Mutating a minibinder against a 1-cysPrx_C domain-containing protein

The target is a 1-cysPrx_C domain-containing protein from Onchocercidae, and the sequence used here may be just one domain of it. Its binding site lies near the start of the chain, across a stretch of strands and a helix.

Target sequence: MRKVFVIGPEKTLKLSILYPATTGRNFDEILRVIDSLQLTAVKLVATPVDWKDGDDCVVLPTIDDNEAKKLFGEKINTIELPSGKHYLRMVAHPK

Starting sequence of the 92-residue minibinder: QSIVDKLVEKYVGKGEKMSDDDLDKLVKYSPKGSIIIYLDLSKKSLKNILKKYATDDIPIIFVYKKSNPKLKKILEKLKKGDKNIGYIELNN

Every structure shown here, and every gain, loss or tie, is a computed estimate and has not been measured.

At the outset, the binder's first strand pairs through backbone hydrogen bonds with target Lys3, Phe5 and Ile7. The binder's first two helices and the loop between them reach target Phe5, Lys11 and Leu13. Each step mutates the incumbent, the best design so far, and is judged against it.

Is the E16K variant predicted to be a stronger binder than the starting design? No, it is about equivalent. Binder Glu16 sits in a loop and only grazes target Lys11 and Thr12, as does the lysine that replaces it. Reversing a charge so loosely engaged seems to matter little, and the incumbent stays.

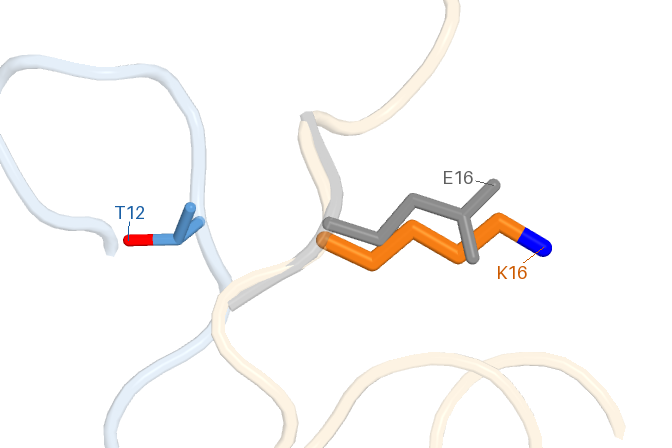
E16K beside target Thr12, with the old side chain in gray, the new one in orange and target residues in blue. Only one of the repeated predictions is pictured each time, with dashes for its possible hydrogen bonds; the discussion ignores those that don't recur across predictions.

Do G15Y, M18E and K65T together tend to improve or spoil predicted binding? They spoil it badly, leaving no reliable pose. In the binder, Gly15 and Lys65 are marginal to the interface, but loop residue Met18 rests against target Lys11 and shares a backbone hydrogen bond with it. Disturbing that loop could be the cause, though the three mutations cannot be separated.

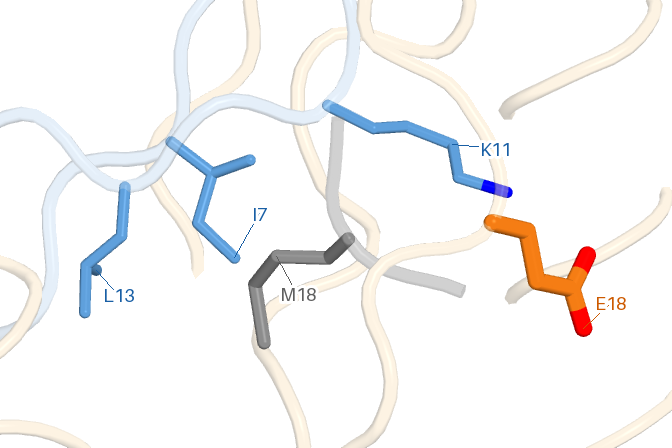
M18E, with the variant laid onto the earlier design's pose, near target Ile7, Lys11 and Leu13.

Is L26R likely to hurt the interaction? Yes, the prediction is worse, and the binder can no longer be placed with confidence. Leu26, in the binder's second helix, lies against target Phe5. Arginine probably brings a charge into a spot that suits a hydrocarbon side chain, so the incumbent keeps its leucine.

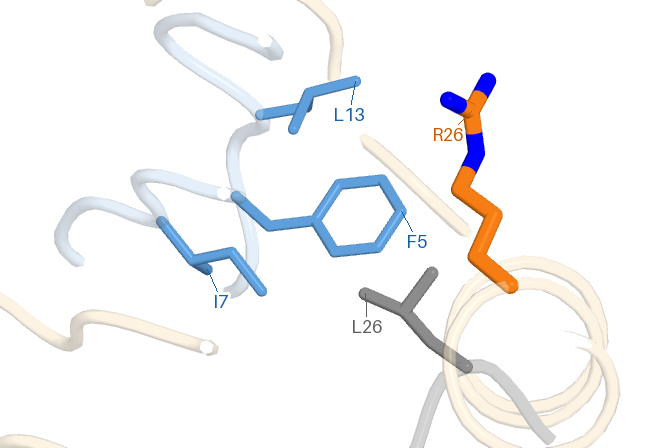
L26R near target Phe5, Ile7 and Leu13.

Does the variant with L23Y and L26H come out stronger? No, it is predicted to be far weaker, with no dependable pose. Both positions lie in the binder's second helix, where Leu23 brushes target Ile7 and Leu26 meets target Phe5. Rigid, more polar rings may fit this greasy surface poorly, although either mutation could be responsible.

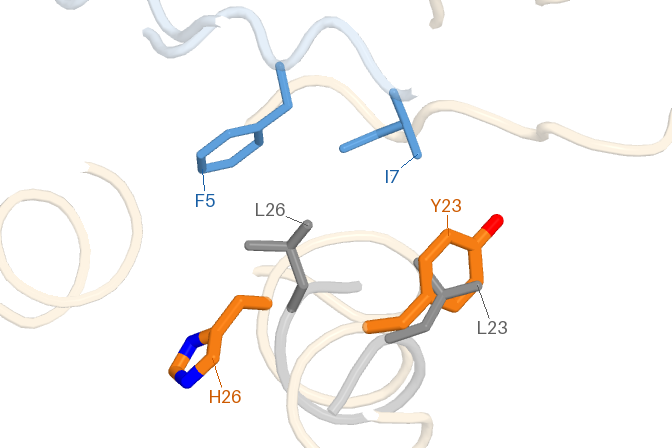
L23Y and L26H near target Phe5 and Ile7.

Would S34D with K47L improve or spoil binding? The pair is predicted to improve it and becomes the incumbent. Ser34, just before the binder's first strand, touches target Lys3. Asp34 keeps that contact, adds a hydrogen bond to the Lys3 backbone and reaches target Phe5. Position 47, in the third helix, has no lasting target contact either way.

Elsewhere, binder Ile37, Ile61 and Leu90 pick up target Val4, Phe27 and Gln38, respectively, while binder Asp40 leaves target Pro9. A slight reseating may be involved, and neither mutation can take sole credit.

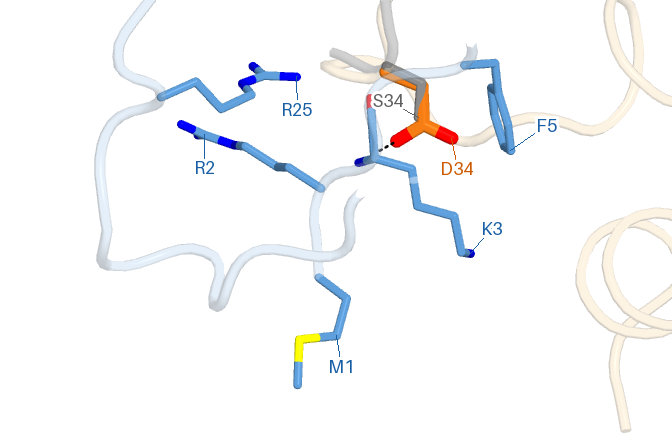
S34D among target Arg2, Lys3, Phe5 and Arg25.

Are D5N and Y11L likely to hurt? Yes, modelled binding is weaker, and both are dropped. In the binder's first helix, Asp5 forms a salt bridge with target Lys3, which neutral Asn5 scarcely reaches. Leu11 still meets target Leu13, as Tyr11 did, though binder Val12 loses target Leu15. The missing salt bridge is a plausible cause, but it is not tested alone.

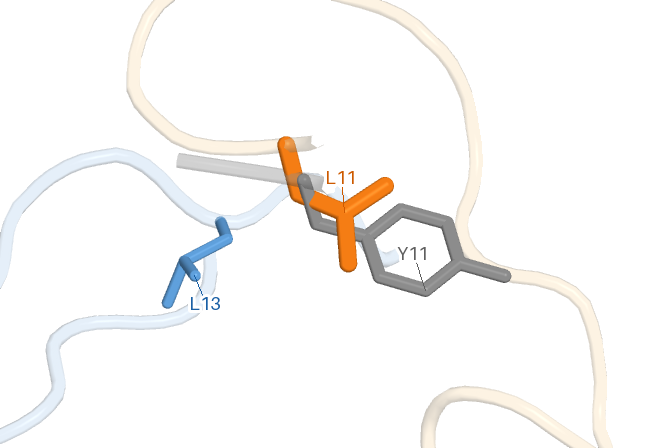
Y11L beside target Leu13.

Do I35P and L39M make a stronger binder? No, the prediction is far weaker and offers no trustworthy pose. Both sit in the binder's first strand: Ile35 pairs with the backbone of target Lys3 and Phe5, and Leu39 with that of Ile7. Proline has no amide hydrogen to donate and fits strands poorly, making it the likelier culprit, though methionine may contribute.

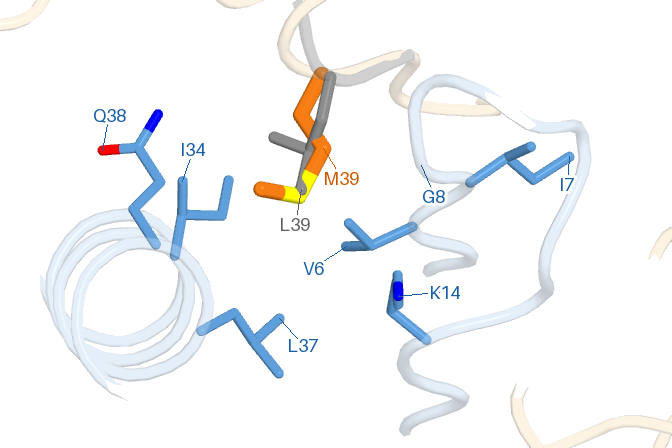
L39M near target Val6, Ile7, Ile34 and Gln38.

What do D34S, Y38F and G81K do to predicted binding? They improve it, giving a new incumbent. The binder's restored Ser34 loses touch with target Phe5 but retains the hydrogen bond to the Lys3 backbone, so that bond does not require aspartate. Phe38, in the first strand, lies against target Ile7 as tyrosine did. Lys81, in the fourth helix, makes no steady target contact, nor did glycine.

Shedding a hydroxyl beside Ile7, or replacing glycine in a helix, could help, but the contacts do not explain the gain.

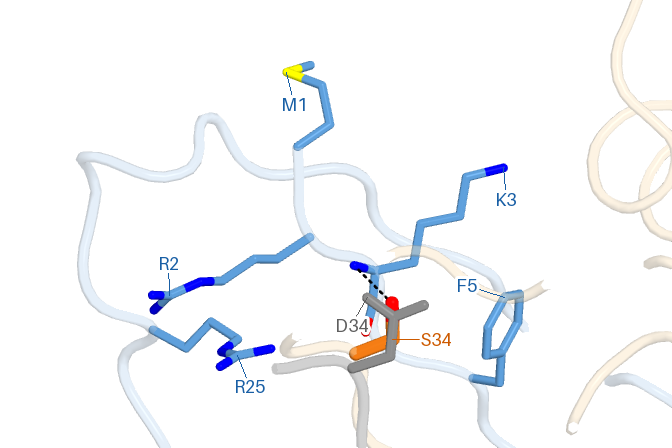
D34S among target Arg2, Lys3, Phe5 and Arg25.

Is V12E likely to harm the interaction? No, it is predicted to stay about the same, and the incumbent holds. In this binder loop, glutamate keeps valine's contacts with target Leu13 and Leu15 and adds hydrogen bonds to Ser16, including its backbone. Binder Val8, however, loses Ser16. That loss and the cost of stripping water from a carboxylate may cancel the new bonds.

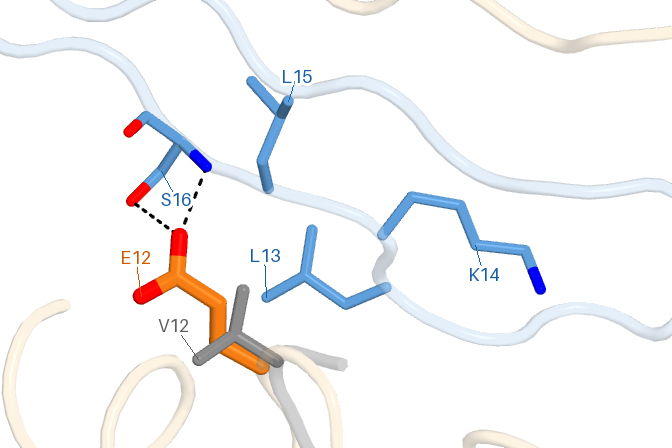
V12E alongside target Leu13, Lys14, Leu15 and Ser16.

Is a variant carrying S30M, S34E and N92T the stronger binder? No, it is modelled as far weaker, and its placement is uncertain. Binder Ser30 and Asn92 only skim target Phe5 and Gln38, respectively, whereas Ser34 bonds to the Lys3 backbone. Serine and aspartate both manage that bond, so glutamate may be too long, but the other mutations cloud the reading.

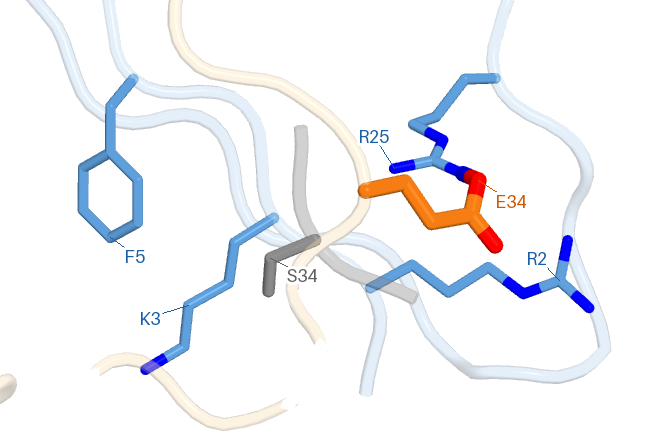
S34E near target Arg2, Lys3, Phe5 and Arg25.

Does L39R tend to improve or spoil binding? The prediction says it spoils it, so it is discarded. Binder Leu39 nestles against target Val6 and Ile34. Arginine preserves the backbone hydrogen bond to Ile7 but gives up both nonpolar contacts and meets target Gln38 instead. Strand pairing alone apparently cannot make up for the lost packing.

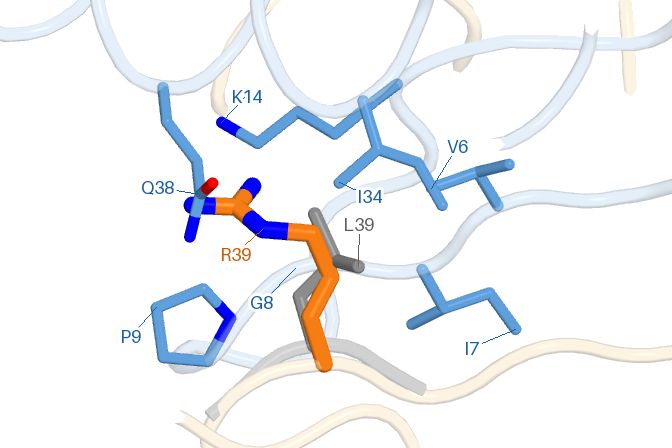
L39R near target Val6, Ile7, Ile34 and Gln38.

Could L26R, F38G and L39N together hurt the interaction? Yes, they are predicted to hurt it severely, and no convincing pose emerges. They replace the binder side chains that cover target Phe5, Ile7, Val6 and Ile34 with a charge, a glycine and a small amide. L26R is already unfavorable alone, and the other two probably compound the loss of nonpolar surface.

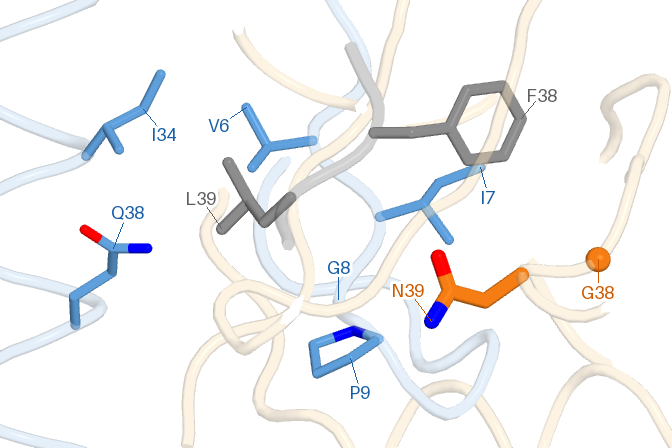
L39N and F38G, with the variant laid onto the earlier design's pose, near target Val6, Ile7 and Ile34.

Is the L39Y variant a stronger binder than the incumbent? Yes, it is predicted to be stronger, and it takes over. Tyrosine keeps leucine's backbone bond to target Ile7 and its contacts with Val6 and Ile34, while also pressing against Ile7, Gly8, Pro9, Lys14, Leu37 and Gln38. The broad ring appears to fill space between the target's strand and helix that leucine left open.

Nearby, binder Ile37 trades target Val6 and Ile34 for Ile30, and binder Leu41 and Val63 gain target Pro9 and Leu31, respectively.

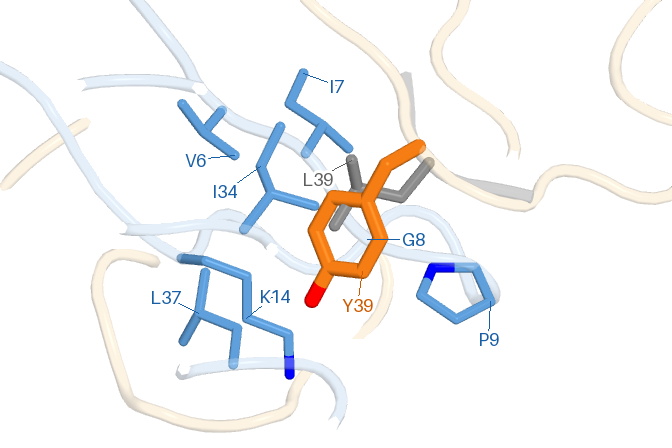
L39Y among target Val6, Ile7, Gly8, Pro9, Lys14, Ile34 and Leu37.

Does L78A improve or spoil predicted binding? It improves it and is carried forward. Position 78, in the binder's fourth helix, has no persistent target contact as leucine or alanine. The new feature is a hydrogen bond from binder Asn92 to target Gln38. The smaller side chain may let the binder settle differently, but the contacts offer no direct explanation.

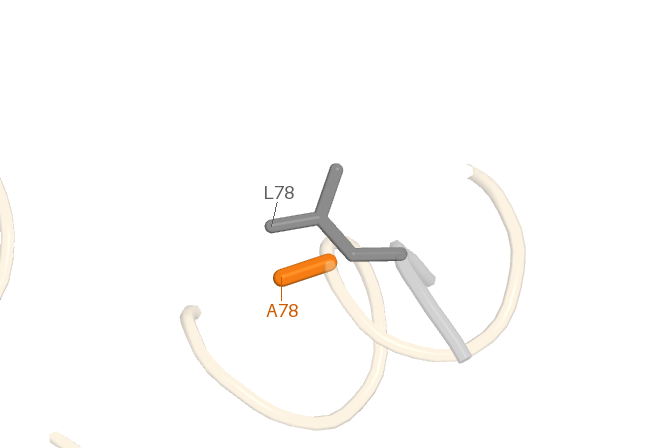
L78A, with no target residue close enough to be drawn.

Is I35V likely to hurt? No, the computed interaction stays about the same, and isoleucine remains. Valine preserves the binder strand's backbone bonds to target Lys3 and Phe5 and its contact with Arg25, exchanging Phe27 for Val4. Both side chains are beta-branched and comfortable in strands, which probably explains the tie.

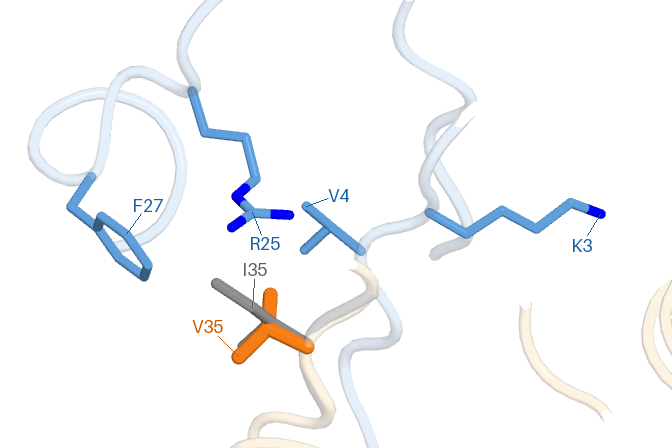
I35V near target Lys3, Val4, Arg25 and Phe27.

Do I36V and Y39S yield a stronger binder? No, it is predicted to be weaker, so the incumbent stands. Binder position 36 makes only glancing contact with target Phe5 and Ile7, before and after. Ser39 keeps the backbone bond to Ile7 but loses all of tyrosine's packing, and binder Ile37 shifts from target Ile30 back to Val6. The emptied space is the likely cause, although Y39S is not tested alone.

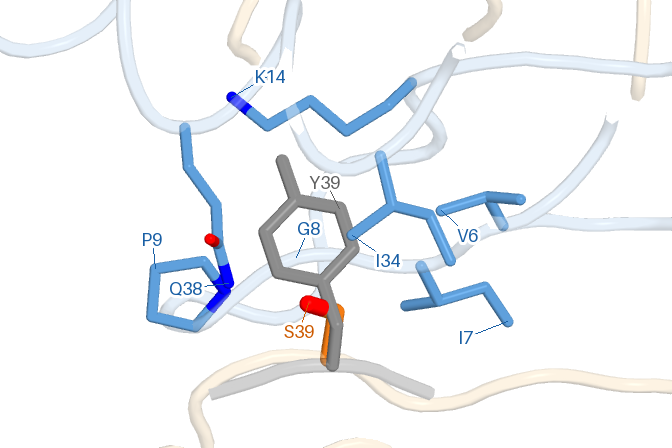
Y39S near target Val6, Ile7, Pro9, Lys14 and Ile34.

The best design overall carries Y38F, L39Y, K47L, L78A and G81K, with position 34 back to serine. It is predicted to bind far better than the start, with a confidently modelled interface.

Final sequence: QSIVDKLVEKYVGKGEKMSDDDLDKLVKYSPKGSIIIFYDLSKKSLLNILKKYATDDIPIIFVYKKSNPKLKKILEKAKKKDKNIGYIELNN

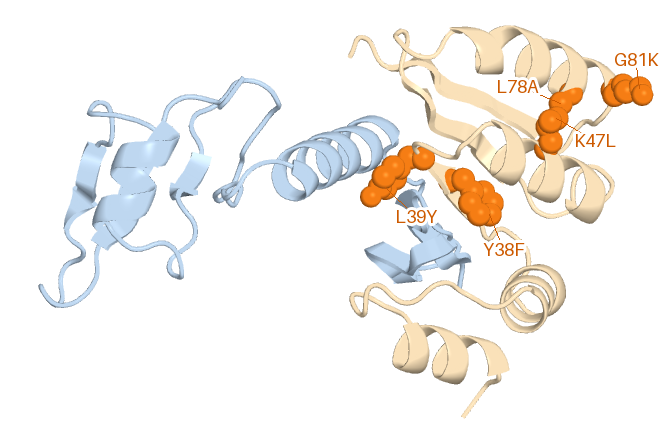
The whole final complex, with the target in pale blue, the binder in pale orange and side chains that differ from the start as orange spheres.

For this target, the predictions favor a binder strand that pairs with target Lys3, Phe5 and Ile7 through binder positions 35, 37 and 39. Position 35 accepts isoleucine or valine, and position 38 suits an aromatic ring against target Ile7. Position 39 does best with tyrosine, large and mostly nonpolar, reaching from target Val6 to Ile34 and Leu37.

Around that strand, the favored designs keep binder Leu26 on target Phe5, a short polar residue at 34, Met18 beside target Lys11, and acidic Asp5 and Asp20 opposite target Lys3 and Lys11. Nonpolar binder residues at 61, 63 and 88 cover the target helix around Phe27, Leu31 and Ile34. Mutations away from the interface, such as L78A, can also help.

The predictions argue against arginine at binder positions 26 and 39 and, less directly, against proline or glycine in the pairing strand and small polar residues at 39. Extra hydrogen bonds from position 12, or a reversed charge at 16, bring no clear predicted gain.